The surface that this nanobody covered was a largely hydrophobic patch of helices and neighbouring loops, with polar residues around its rim. It belonged to our target, D-alanine--poly(phosphoribitol) ligase subunit 2 from Cyanophyceae.

Target sequence: MTAEEIKPKIYSVVLSILPNTTEDQIADDSDIFALGLDSVNAMNLIFQLQDEFGVQFDMGEINLDNFRTVANIEELLKSKQSA

Starting nanobody: QVQLVESGGGLVQAGGSLRLSCTASGYTGPFYAMAWYRQAPGKERELVAAIYGNGRIDYADSVKGRFTISRDNTKNTVSLQMDSLKPEDTAVYYCNAGLLDDETFRLEQFWGQGTQVTVSS

Every structure and outcome here was predicted by computation, and none was tested at the bench. Numbering ran sequentially along each chain, with no antibody scheme. All mutations were in the binder, and each mutant was compared with the baseline, the best design up to that point.

## Y32R+Q109L

Tyr32, in CDR1, lay against target Met43, Ile46, Phe47, Met59 and Ile62, and hydrogen-bonded to Gln50 and the Phe57 backbone. Gln109, in CDR3, touched target Met59. With Y32R+Q109L in place, the binder was predicted to bind worse. No reliable binding mode emerged. A charge among hydrophobic residues may have been costly, but the two mutations could not be judged separately.

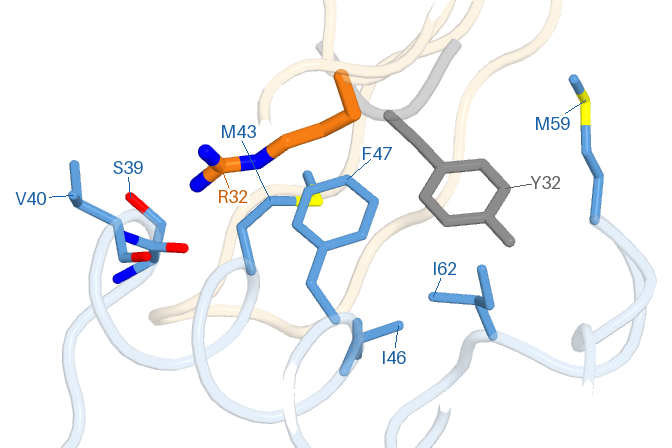
Y32R, laid onto the earlier design's pose near target Met43, Ile46 and Phe47, with the old side chain gray, the new one orange and target residues blue. Throughout, dashed lines are the polar contacts of just the one model drawn; the text counts only contacts that most of the models share.

## F31E

Next door in CDR1, Phe31 only grazed target Met43. Mutant F31E behaved in the model as a weaker binder and could not be placed with confidence. So slight a contact did not explain the loss; perhaps the ring helped to shape its own loop.

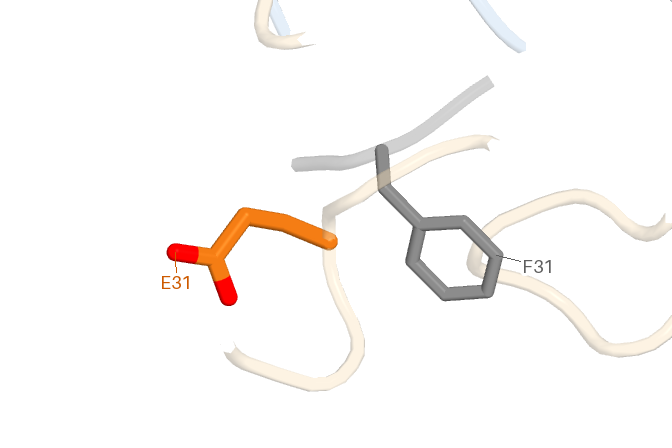
F31E, with no target residue close enough to be drawn.

## L107S

Leu107, in CDR3, rested on target Met59 and Ile62 and made a backbone-to-backbone hydrogen bond with Ile62. Predicted binding under L107S was impaired, and the binder's position became uncertain. Serine could still offer the same backbone, so the likelier loss was leucine's hydrophobic bulk.

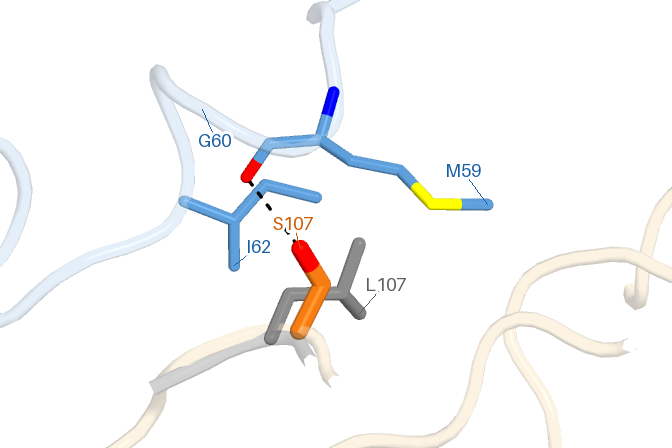
L107S beside target Met59, Gly60 and Ile62.

## Y32F+L100Y

This mutant removed the Tyr32 hydroxyl from a residue that hydrogen-bonded to target Gln50 and Phe57. It also enlarged Leu100 of CDR3, which touched target Ser39 and Met43. With both mutations, the binder was expected to bind worse, and it found no convincing orientation. Either lost hydrogen bonds or crowding at position 100 could have been responsible.

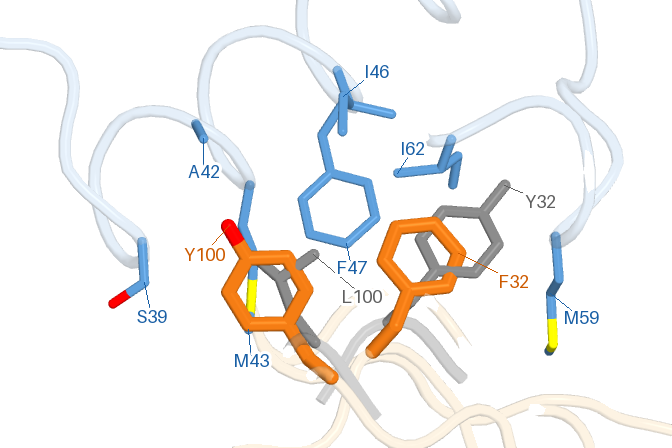
Y32F+L100Y among target Ser39, Met43, Ile46 and Phe47.

## R56A

Arg56, in CDR2, barely reached the target's own Gln56. Mutant R56A behaved computationally about like the baseline, which we kept. Alanine made similarly marginal contact, suggesting that the long, charged side chain contributed little in this design.

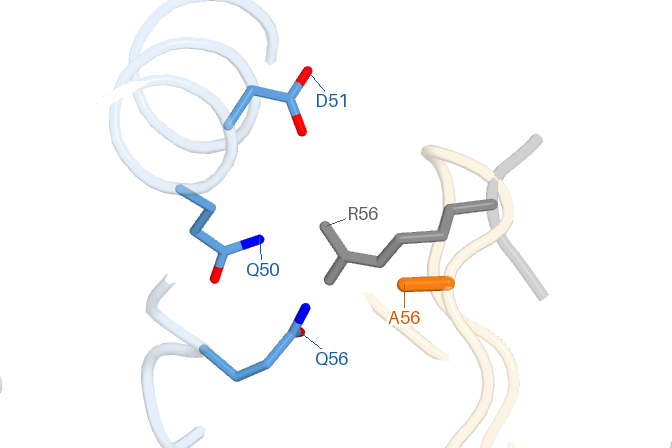
R56A near target Gln50, Asp51 and Gln56.

## G53F+D102E

Gly53, in CDR2, just brushed target Phe47, while Asp102, in CDR3, hydrogen-bonded to target Ser39. Predicted binding under G53F+D102E was improved, and this became the baseline.

Phe53 now lay against target Met43 and Phe47, and Glu102 leaned on Ser39 and hydrogen-bonded to its backbone. Binder Pro30 gained target Met43, and Leu100 gained Ala42 and Ile46. In exchange, Tyr32 lost Met59 and its bond to Gln50, and binder Phe105 lost target Asp38. The ring plausibly covered exposed hydrophobic surface while the longer acid fitted the rim, though neither mutation was tried alone.

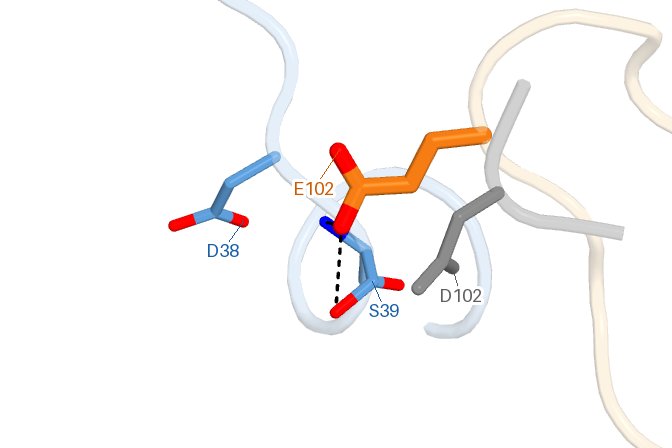
D102E beside target Asp38 and Ser39.

## L107P

In the new baseline, Leu107 still sat on target Met59 and Ile62. With L107P in place, the binder was predicted to bind worse, and no trustworthy complex formed. Proline restricts the backbone and, like serine, lacks leucine's reach. Together, the two mutants suggested that this spot needed a sizeable hydrophobic side chain.

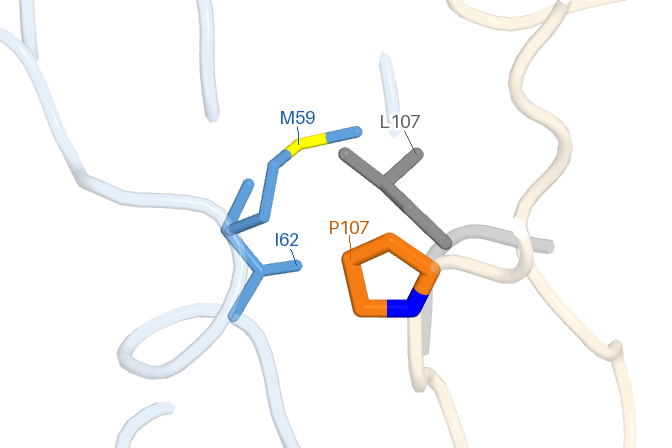
L107P beside target Met59 and Ile62.

## E103D

Glu103, in CDR3, hardly touched target Leu64. Mutant E103D behaved in the model about as well as the baseline and was not carried forward. Aspartate stayed equally peripheral, which probably made the shortening harmless. Elsewhere, binder Phe53 picked up target Val40, and binder Arg56 lost a hydrogen bond that it had by then formed with target Gln56.

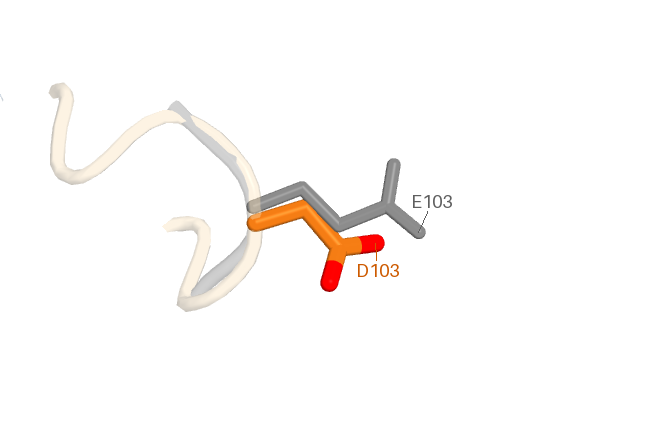
E103D, with no target residue near enough to appear.

## L100F+Q109V

Leu100 now nestled against target Ala42, Met43 and Ile46, and Gln109 still touched Met59. Predicted binding under L100F+Q109V was severely impaired, with no dependable placement on the target. As with tyrosine earlier, a ring at position 100 may have been too bulky. Both rings came with a second mutation, however, so the blame remained uncertain.

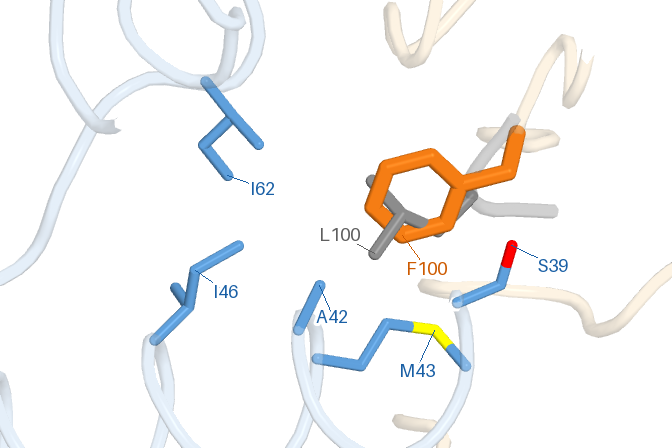
L100F among target Ser39, Ala42, Met43, Ile46 and Ile62.

## Y32F+F105V

Tyr32 was touching target Met43, Ile46 and Phe47. Phe105, in CDR3, filled a pocket of target Phe33, Ala42, Ile46, Ile62, Asn63, Leu64 and Phe67, with a backbone hydrogen bond to Asn63. With Y32F+F105V, the binder was expected to bind worse.

Phe32 kept the tyrosine's contacts and added Ile62. Val105 kept the backbone bond but no longer reached Ala42, Ile46, Ile62 or Phe67. Binder Phe53 gained target Val40, and binder Thr104 formed a backbone bond with Leu64. The underfilled pocket seemed the likelier cause, although F105V was never tested by itself.

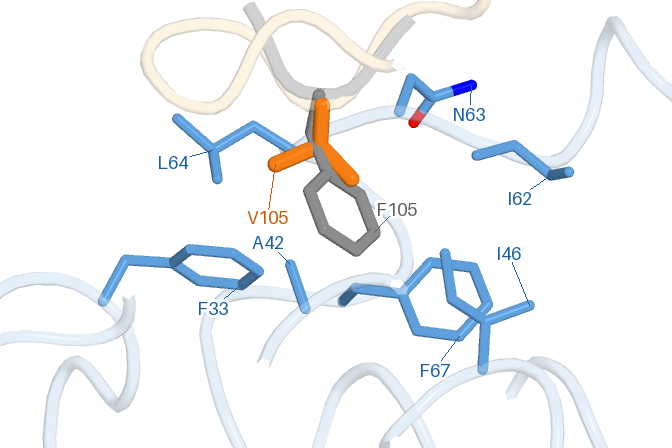
F105V among target Phe33, Ala42, Ile46, Ile62, Leu64 and Phe67.

## Y32P

Here Tyr32, lying on target Met43, Ile46 and Phe47, was mutated alone. Mutant Y32P behaved computationally as a far weaker binder, with no credible binding mode. Proline probably left that surface uncovered and may also have bent CDR1.

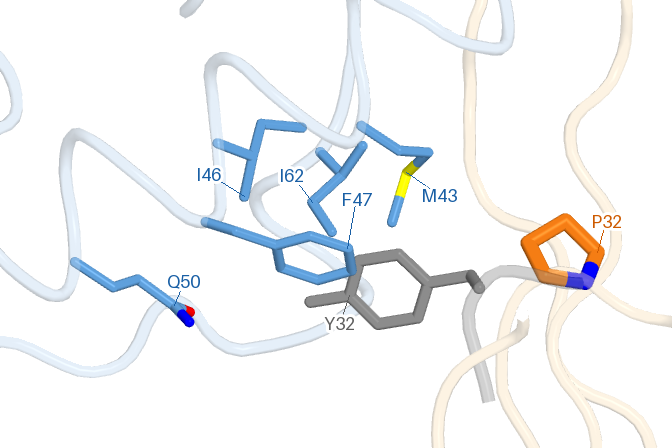
Y32P near target Met43, Ile46, Phe47 and Gln50.

## P30M

Pro30, in CDR1, pressed against target Val40 and Met43. Predicted binding under P30M was impaired. Methionine, although longer, lost Val40 and only skimmed Met43. The compact, rigid proline presumably fitted better and held the loop close to the helix.

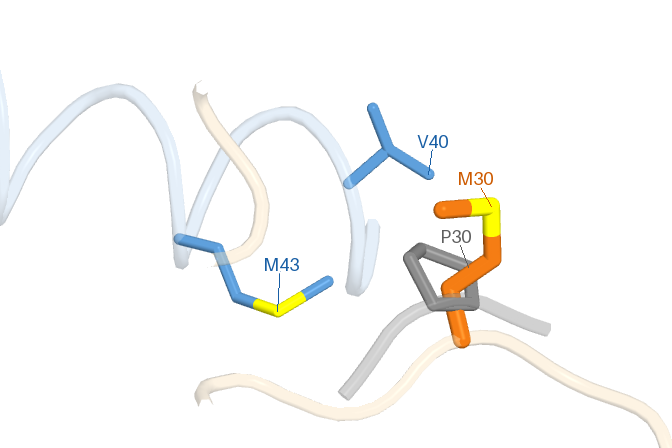
P30M beside target Val40 and Met43.

## A33S

Ala33, in CDR1, had no lasting contact with the target. With A33S in place, the binder was predicted to bind better, and the mutation joined the baseline. Serine made no stable contact either, so the interface offered no explanation. Its hydroxyl might have steadied the nanobody's own loops.

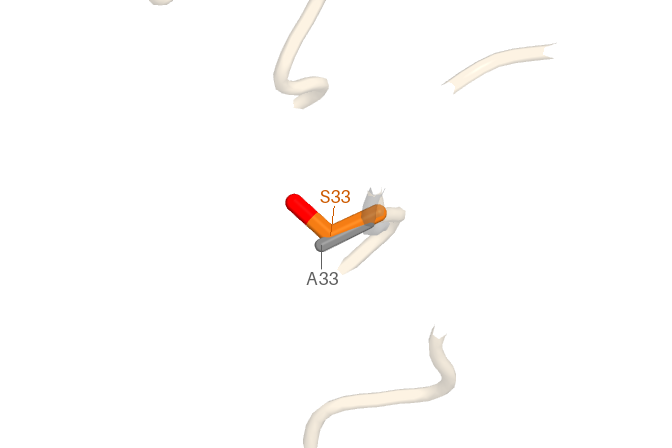
A33S, with no target residue within drawing range.

## F31W+Y32P

Phe31 still only grazed target Met43, while Tyr32 met Met43, Ile46, Phe47 and Ile62. Mutant F31W+Y32P behaved in the model as a much poorer binder and could not be positioned reliably. Y32P alone had already brought a large predicted loss, so we learned only that tryptophan next door did not rescue it.

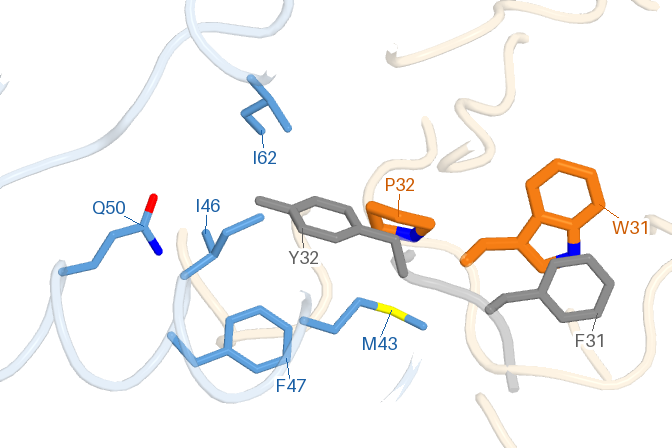
F31W+Y32P near target Met43, Ile46, Phe47 and Ile62.

## N54R

Asn54, in CDR2, leaned on target Phe47. Predicted binding under N54R was impaired. Yet arginine kept Phe47, reached target Gln48 and hydrogen-bonded to Asn44, so the contacts did not account for the result. Ordering and partly desolvating a long, charged side chain may have cost more than it returned.

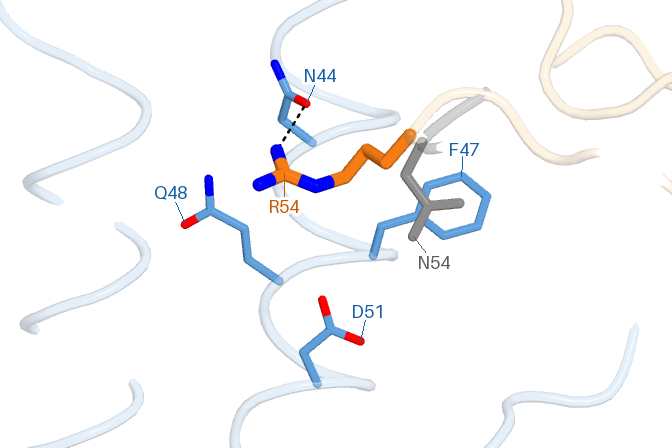
N54R among target Asn44, Phe47, Gln48 and Asp51.

## G98I

Gly98, near the start of CDR3, made no consistent contact with the target. With G98I in place, the binder was predicted to bind better, and we kept the mutation.

Ile98 settled against target Met59, which Gln109 now left. Binder Pro30 gained target Ser39, Phe53 gained Asn44, and Tyr32 recovered its hydrogen bond to Gln50 while losing Ile46. Isoleucine probably gave the methionine a better hydrophobic partner, and it may also have stiffened the loop.

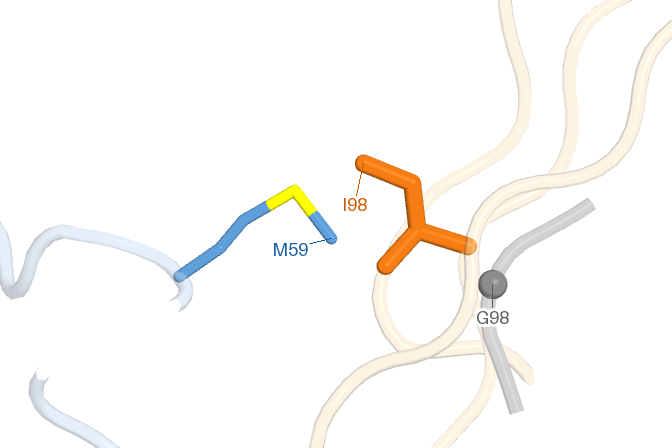
G98I beside target Met59.

## The resulting design

The best design overall carried A33S+G53F+G98I+D102E. It was predicted to bind far better than the starting nanobody, with moderate confidence in the modelled interface.

Final sequence: QVQLVESGGGLVQAGGSLRLSCTASGYTGPFYSMAWYRQAPGKERELVAAIYFNGRIDYADSVKGRFTISRDNTKNTVSLQMDSLKPEDTAVYYCNAILLDEETFRLEQFWGQGTQVTVSS

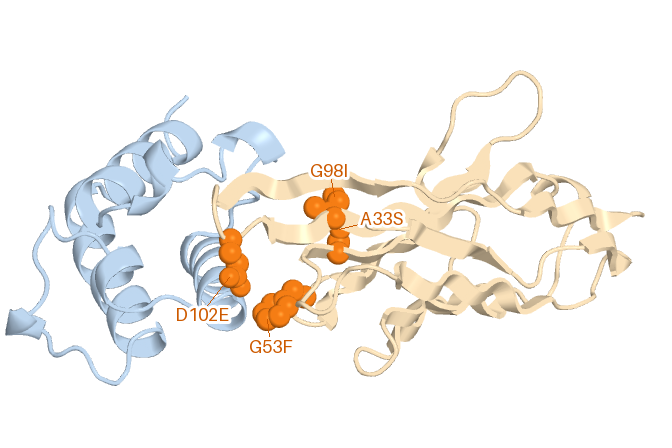
The whole final complex, with the target pale blue, the binder pale orange and the side chains that differ from the start as orange spheres.

What, then, did this target want? The predictions favored well-fitted hydrophobic cover in three places. Along the helix bearing target Met43, Ile46 and Phe47, they favored the binder's aromatic Tyr32 and Phe53, compact Pro30 and aliphatic Leu100, with Tyr52 and Asn54 also resting on Phe47. The pocket around target Phe33, Leu64 and Phe67 appeared to suit a full ring, binder Phe105. Over target Met59 and Ile62, they favored branched aliphatic side chains, binder Ile98 and Leu107.

At the rim, the favored design placed hydrogen bonds from binder Glu102 to target Ser39, from Tyr32 to Gln50, and from the Phe105 backbone to Asn63. Ser33 was preferred without touching the target, while binder positions 56 and 103 tolerated the substitutions tried.

The predictions argued against proline at binder position 32, serine or proline at 107, methionine at 30, glutamate at 31 and arginine at 54. More tentatively, because these came in pairs of mutations, they disfavored a charge at 32, a ring at 100 and a small side chain at 105.